# Nanobody substitutions against a halobacterial AsnC/Lrp protein

The target is a transcription regulator AsnC/Lrp ligand binding domain-containing protein from Halobacteria.

Target sequence: MVSAFIMIKTVAGKSDELLSAVEESEGITEAHIVAGQYDIIAEATGPEVYDVMQSVATRVRNLEGVSDTRTYICLE

Starting nanobody, numbered sequentially along the chain: QLQLVESGGGLVQAGGSMRLSCAASGSGSFYLMGWHRQAPGKQRELVAAIIFGRTAYDDSVKGRFTISRDNTKNTVYLQMNSLKVEDTAVYYCARTARSPSAIEYWGQGTQVTVSS

This is the structural model for those sequences.
Amino acid sequence: MVSAFIMIKTVAGKSDELLSAVEESEGITEAHIVAGQYDIIAEATGPEVYDVMQSVATRVRNLEGVSDTRTYICLE
Amino acid sequence: QLQLVESGGGLVQAGGSMRLSCAASGSGSFYLMGWHRQAPGKQRELVAAIIFGRTAYDDSVKGRFTISRDNTKNTVYLQMNSLKVEDTAVYYCARTARSPSAIEYWGQGTQVTVSS
């Protein structure tokens, strides 16, 4: 299993609405509203890096109201 | 007022190693402490960070770079191994506060040049 952080930028005013959708997305284990350059940070898991980068992160990026994402692979 | 001071940059041969340090003068609560780089003609990108106490890396540096911190010295390090010419960039340390203000603090940058 591989863990990653997905940094999520939302359309203005949409981060509260999107938090639930992000939390419910397959492969997402936690999500947090944050301040700064990004609006939501999500923790994601998958069997391999490919699954996180090409499946989990893509599903999040495709949610309505998401304007940008960047994914960073966790090491313990 | 928090100030961040980078040190450790310079010239290194490809395949070599280098350690960058980022000392902070001041205190605060930060959800992200990390290293960004900006190569000529490219956008600044985060390459390694401590996020909510966990280390995370851009895929291009995973396995080669290690971020760590020494809380007693209020210092964050980036150990860079197996350096490649494409790692050539100005490296900036940064911290982002947890508070609603979302204040970002940046260092001045240190040049890392990897020669072939």
């Amino acid at each position: 299993m591989v863990s990653a952080f997905i940094m999520i930028k939302t359309v203005a005013g949409k981060s509260d609405e999107l938090l639930s959708a992000v939390e419910e997305s397959e492969g997402i284990t936690e999500a947090h509203i944050v301040a700064g350059q990004y609006d939501i940070i999500a923790e994601a898991t998958g069997p391999e890096v490919y699954d996180v980068m090409q499946s989990v992160a893509t599903r999040v990026r495709n949610l309505e109201g998401v304007s940008d994402t960047r994914t960073y692979i966790c090491l313990e | 007022q928090l100030q961040l001071v980078e040190s450790g940059g310079g010239l290194v041969q490809a395949g070599g190693s280098m350690r960058l340090s980022c000392a902070a003068s001041g205190s605060g609560s930060f959800y992200l402490m990390g290293w960004h780089r900006q190569a000529p003609g490219k956008q600044r990108e985060l390459v390694a960070a401590i996020i909510f106490g966990r280390t995370a890396y851009d895929d291009s540096v995973k396995g080669r770079f290690t971020i760590s911190r020494d809380n007693t010295k209020n210092t964050v390090y980036l150990q860079m191994n197996s350096l490649k010419v494409e790692d050539t960039a100005v490296y900036y340390c940064a911290r982002t506060a947890r508070s609603p203000s979302a204040i970002e603090y940046w260092g001045q940058g240190t040049q890392v040049t990897v020669s072939s």

Every structure, and every gain or loss described here, is computed rather than measured.

## Around target Ala35 and the Tyr72–Leu75 stretch

Q: Binder Ala102, in CDR3, only grazes target Ala35. What does the substitution p.Ala102Gly do?

A: The variant underperforms the starting design by a wide margin in silico and is dropped. It has no reliable bound model. Glycine may loosen the loop in this sequence, but so faint a contact does not explain the loss.

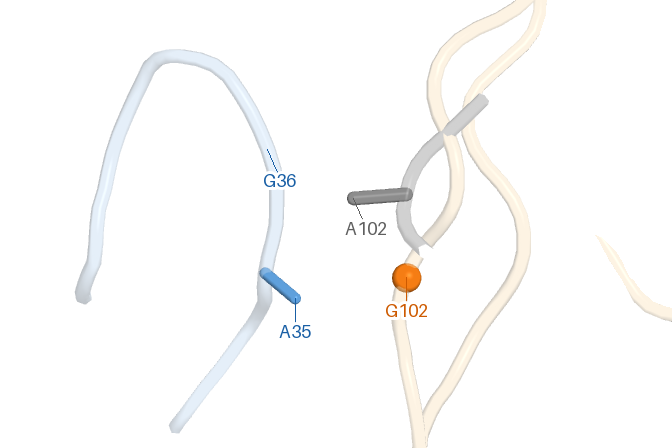
The p.Ala102Gly site beside target Ala35 and Gly36, with the old side chain gray, the new residue orange and the target blue. Throughout, dashed lines are the polar contacts of just the one model drawn; the text goes by what most predictions agree on, which may be fewer bonds.

Q: Binder Tyr31, in CDR1, rests against target Val34 and Ile41 and hydrogen-bonds to the backbone of target Ala35. How does p.Tyr31Trp fare?

A: It is predicted to impair binding, so the starting design remains the current lead. The variant's placement is uncertain; the larger indole may fit poorly where the phenol sat.

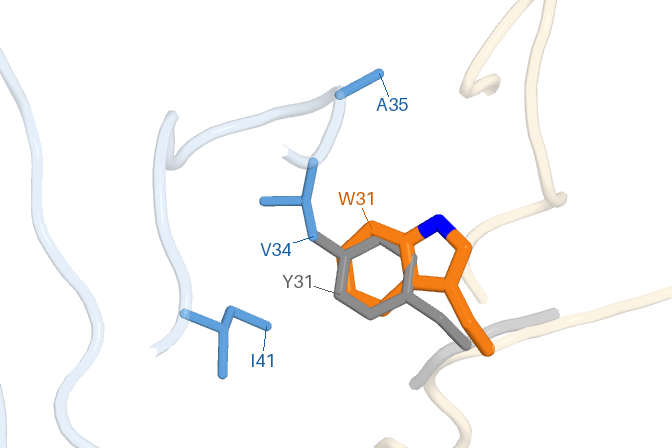
Binder p.Tyr31Trp, overlaid on the earlier pose, with target Val34, Ala35 and Ile41.

Q: Binder Thr55, in CDR2, hydrogen-bonds to the backbone of target Leu75 through both its main chain and its side chain. What follows from p.Thr55Pro?

A: The modelled interaction gets stronger, and this variant becomes the current lead. Pro55 gives up the side-chain bond but keeps the main-chain one. Its ring probably holds CDR2 in a shape suited to that pairing.

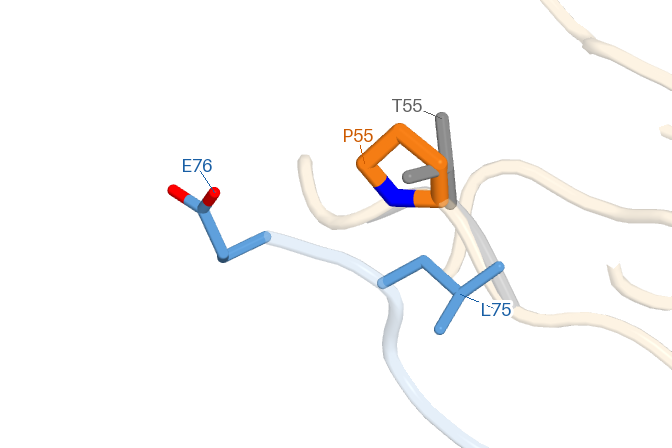
Binder p.Thr55Pro with target Leu75 and Glu76.

Q: In the current lead, binder Tyr31 still lies against target Val34 and Ile41. What happens with p.Tyr31Phe?

A: The variant is expected to be a much weaker binder, and tyrosine stays. No dependable complex emerges. Only the hydroxyl is removed, which suggests that it matters, although the lead's contacts do not show why.

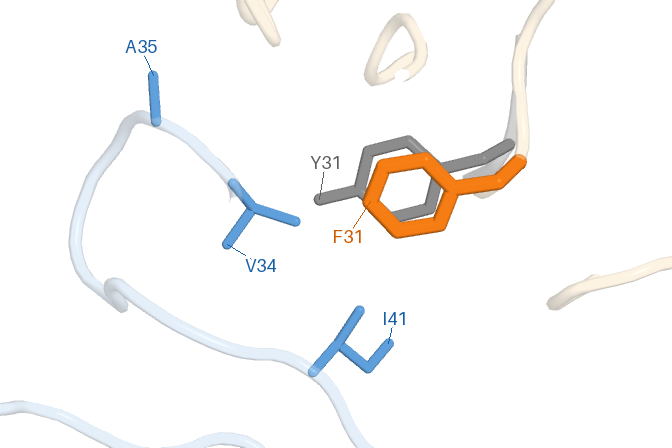
Binder p.Tyr31Phe with target Val34, Ala35 and Ile41.

Q: Binder Ala56, in CDR2, sits against target Tyr72 and Cys74. What is the effect of p.Ala56Val?

A: This step is predicted to impair binding severely and is discarded. The binding geometry is unresolved, but a branched side chain may crowd the target strand and disturb the backbone pairing on either side.

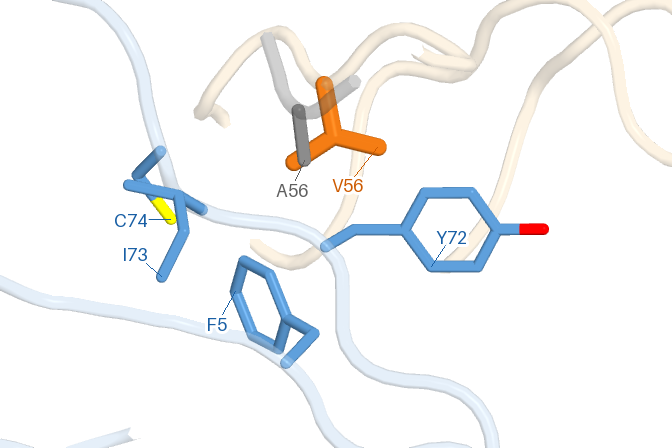
Binder p.Ala56Val with target Phe5, Tyr72, Ile73 and Cys74.

## The CDR3 and CDR2 contacts

Q: Binder Arg98, in CDR3, has no consistent contact with the target. How does p.Arg98Leu compare?

A: It outperforms the current lead in silico and is carried forward alongside Pro55. Leu98 settles against target His32, so a shorter, nonpolar side chain seems to supply packing that the flexible arginine did not.

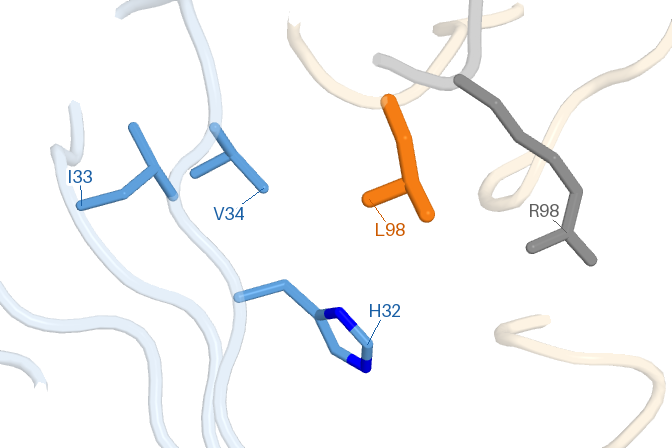
Binder p.Arg98Leu with target His32, Ile33 and Val34.

Q: Binder Arg54, in CDR2, hydrogen-bonds to target Ser3, lies against target Phe5 and Cys74, and forms salt bridges with target Glu43 and Glu76. What does p.Arg54Trp do?

A: The modelled interaction gets far weaker, so arginine stays. The variant cannot be placed with confidence. Tryptophan offers a broad packing surface but no positive charge, which this acidic patch probably needs.

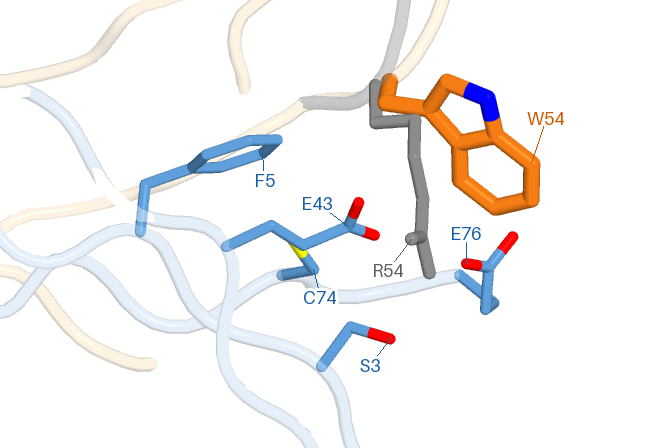
Binder p.Arg54Trp, overlaid on the earlier pose, with target Ser3, Phe5, Glu43, Cys74 and Glu76.

Q: The next step combines p.Arg54Gln and p.Tyr57Leu. Binder Arg54 has the contacts just described, while binder Tyr57, also in CDR2, pairs backbones with target Ile73 and leans on target Leu75. What results?

A: A much weaker binder is expected, and neither substitution is kept. There is no trustworthy bound structure. Neutral glutamine cannot form salt bridges, a plausible cost, but the two effects cannot be separated.

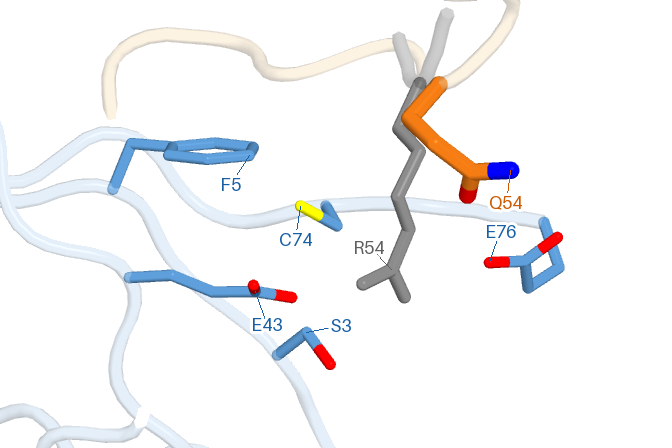
Binder p.Arg54Gln, overlaid on the earlier pose, with target Ser3, Phe5, Glu43, Cys74 and Glu76.

Q: Binder Glu104, in CDR3, hydrogen-bonds to the backbone of target Gly36. How does p.Glu104Val fare?

A: In silico it underperforms badly and is set aside. Val104 only brushes target Gly36, and binder Arg54 loses its salt bridge to target Glu76. Valine's side chain cannot accept a hydrogen bond, which likely contributes.

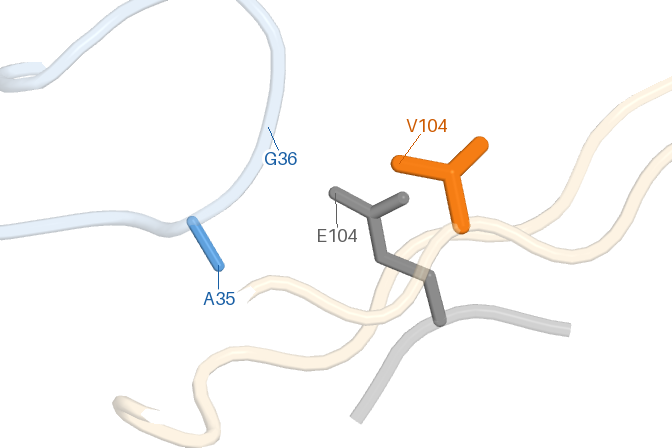
Binder p.Glu104Val with target Ala35 and Gly36.

Q: Binder Ala56 still meets target Tyr72 and Cys74. What about p.Ala56Gly?

A: The modelled interaction gets much weaker, and alanine is retained. No convincing pose is found. Glycine removes the methyl group and frees the backbone; taken with the valine result, this suggests a space sized for alanine.

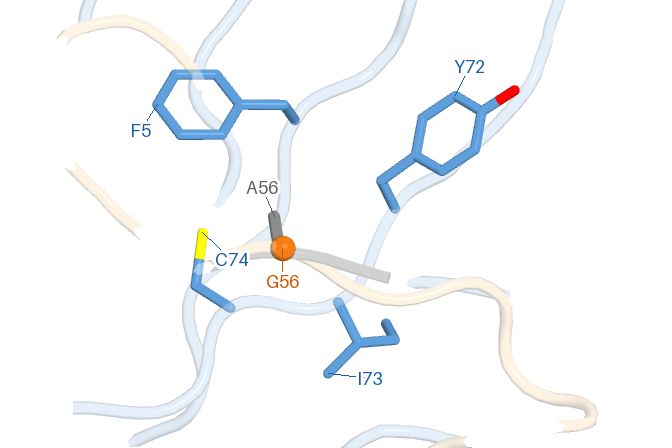
Binder p.Ala56Gly with target Phe5, Tyr72, Ile73 and Cys74.

Q: Binder Leu98 rests on target His32. What does p.Leu98Pro change?

A: It is predicted to impair binding, so leucine stays. Pro98 makes no lasting target contact, and the bridge from binder Arg54 to target Glu76 disappears. Neither proline nor arginine holds target His32, supporting the idea that leucine's packing helps.

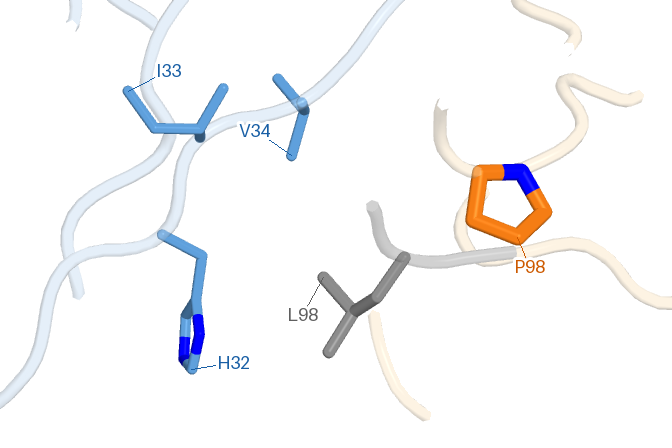
Binder p.Leu98Pro with target His32, Ile33 and Val34.

## The CDR1 loop

Q: Binder Tyr31 covers target Val34 and Ile41. How does p.Tyr31Ile compare?

A: The variant greatly underperforms the current lead in silico and is dropped. Ile31 makes only glancing contact with target Val34, probably because it lacks the ring's reach. With the tryptophan and phenylalanine results, this implies that hydrophobicity alone is not enough.

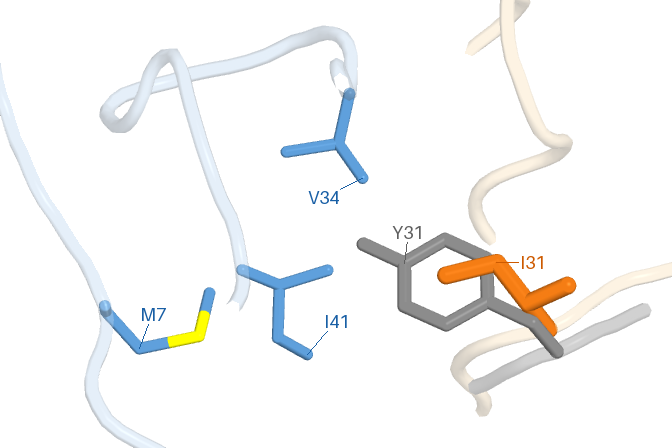
Binder p.Tyr31Ile with target Met7, Val34 and Ile41.

Q: Its neighbor, binder Leu32, makes no persistent target contact. What follows from p.Leu32Ala?

A: A far weaker binder is expected, and leucine is kept. Ala32 also stays clear of the target, so contacts do not explain the result. Leucine may support the binding loops from within the nanobody.

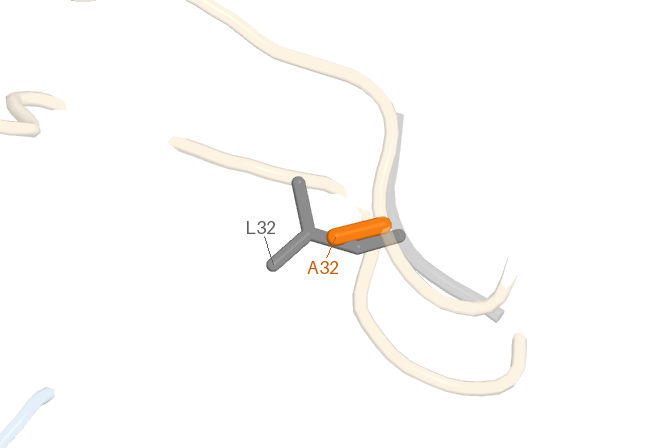
Binder p.Leu32Ala, with no target residue near enough to draw.

## CDR2 on the target's strands, and the CDR3 edge

Q: Binder Tyr57 pairs backbones with target Ile73 and touches target Leu75, while binder Ala102 skims target Ala35. What do p.Tyr57Arg and p.Ala102Gly do together?

A: The pair is predicted to improve binding, and both join the current lead. Arg57 and Gly102 keep their predecessors' contacts. Binder Pro55 now nestles against target Leu75, while binder Lys62 leaves target Ile73 and Leu75, and binder Arg54 loses its bridge to target Glu76.

These shifts do not clearly explain the gain. Gly102 alone strongly underperforms in silico in the starting design, so Arg57 may compensate, perhaps by complementing an acidic target. However, Pro55 and Leu98 are now present too, and no variant isolates Arg57.

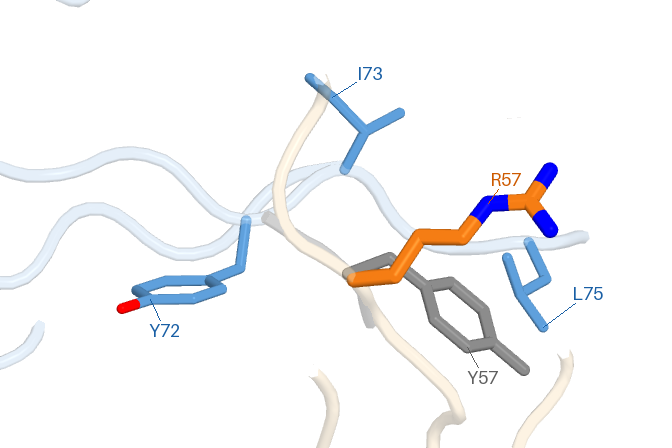
Binder p.Tyr57Arg with target Tyr72, Ile73 and Leu75.

Q: Binder Arg54 still engages target Ser3, Phe5, Cys74 and Glu43. What is the effect of p.Arg54Tyr?

A: The modelled interaction gets far weaker, and the lead is unchanged. Tyr54 keeps only the packing against target Phe5. As with tryptophan and glutamine, the missing charge opposite target Glu43 is a likely cost.

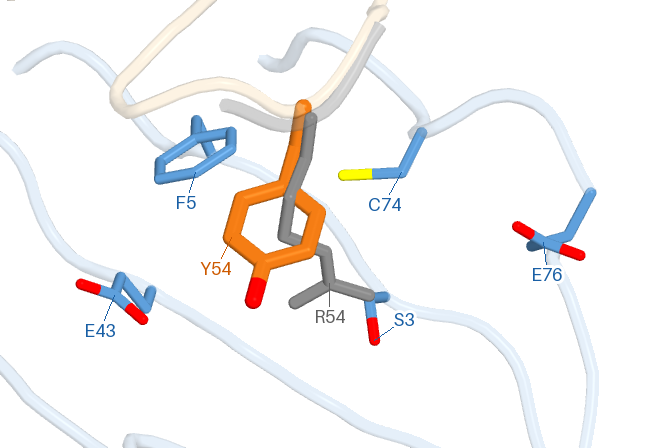
Binder p.Arg54Tyr with target Ser3, Phe5, Glu43, Cys74 and Glu76.

Q: Binder Phe52, in CDR2, touches target Phe5 and His32. How does p.Phe52Leu fare?

A: It underperforms in silico and is not kept. Leu52 reaches target Phe5 but not target His32, suggesting that it is too small to span both rings.

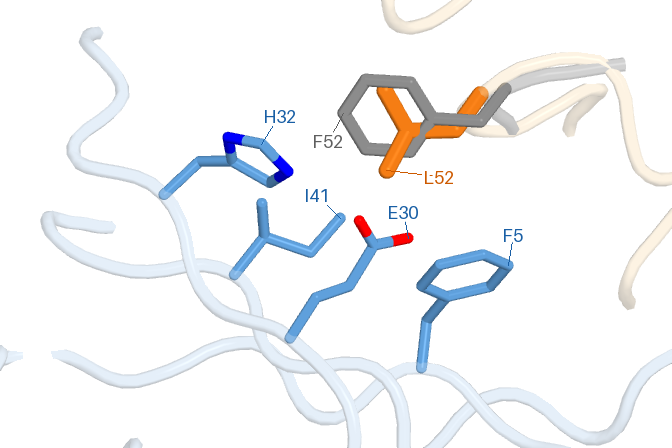
Binder p.Phe52Leu with target Phe5, Glu30, His32 and Ile41.

Q: Binder Phe52 spans those same rings, and binder Glu104 now only brushes target Gly36. What comes of p.Phe52Tyr with p.Glu104Asp?

A: The variant is expected to be a weaker binder, so both are discarded. Tyr52 keeps target His32 but loses target Phe5, Asp104 has no stable contact, and binder Ile51 parts from target Ile41. The added hydroxyl, the shorter acid or both could be responsible.

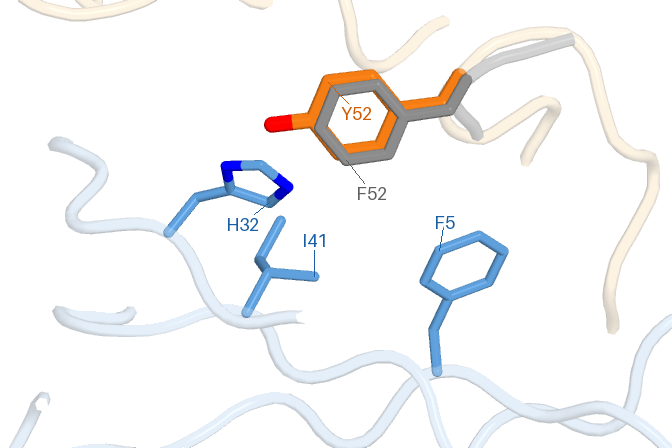
Binder p.Phe52Tyr with target Phe5, His32 and Ile41.

## The whole interface

The best design carries p.Thr55Pro, p.Tyr57Arg, p.Arg98Leu and p.Ala102Gly. It far outperforms the start in silico, and its interface is predicted with confidence.

Final nanobody: QLQLVESGGGLVQAGGSMRLSCAASGSGSFYLMGWHRQAPGKQRELVAAIIFGRPARDDSVKGRFTISRDNTKNTVYLQMNSLKVEDTAVYYCARTALSPSGIEYWGQGTQVTVSS

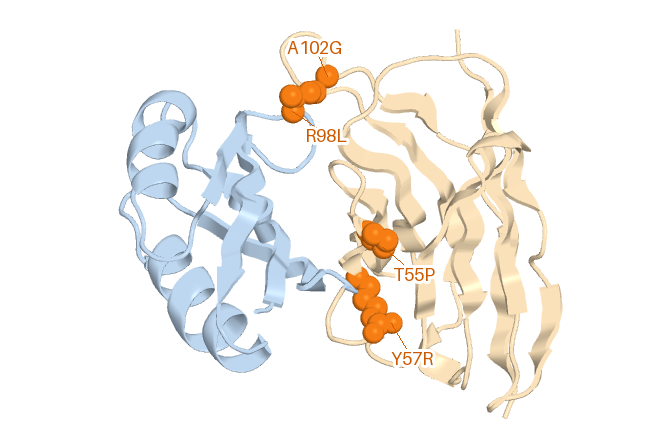
The final complex, with the target pale blue, the binder pale orange and side chains that differ from the start as orange spheres.

The predictions favor a binder whose CDR2 pairs its backbone with target Ile73 and Leu75, with proline at 55 and alanine at 56, where both glycine and valine fare poorly. Binder position 54 calls for a long, positive arginine reaching target Glu43, and position 52 for a phenylalanine spanning target Phe5 and His32. Binder Arg57 and Gly102 are supported only as a pair.

Elsewhere in the binder, the models prefer Tyr31 against target Val34 and Ile41, nonpolar Leu98 on target His32, and Glu104 near target Gly36. Untested positions also make contacts: binder Glu45 and Asp58 form salt bridges with target Arg70, binder Leu46 meets target Tyr72, binder Ile51 touches target Phe5 and Ile41, and binder Ser99 hydrogen-bonds to target Ile33.

The predictions argue against removing the binder's charge at 54, resizing 56, replacing Tyr31 even with another aromatic, making 104 nonpolar, or trimming Leu32 merely because it does not touch the target.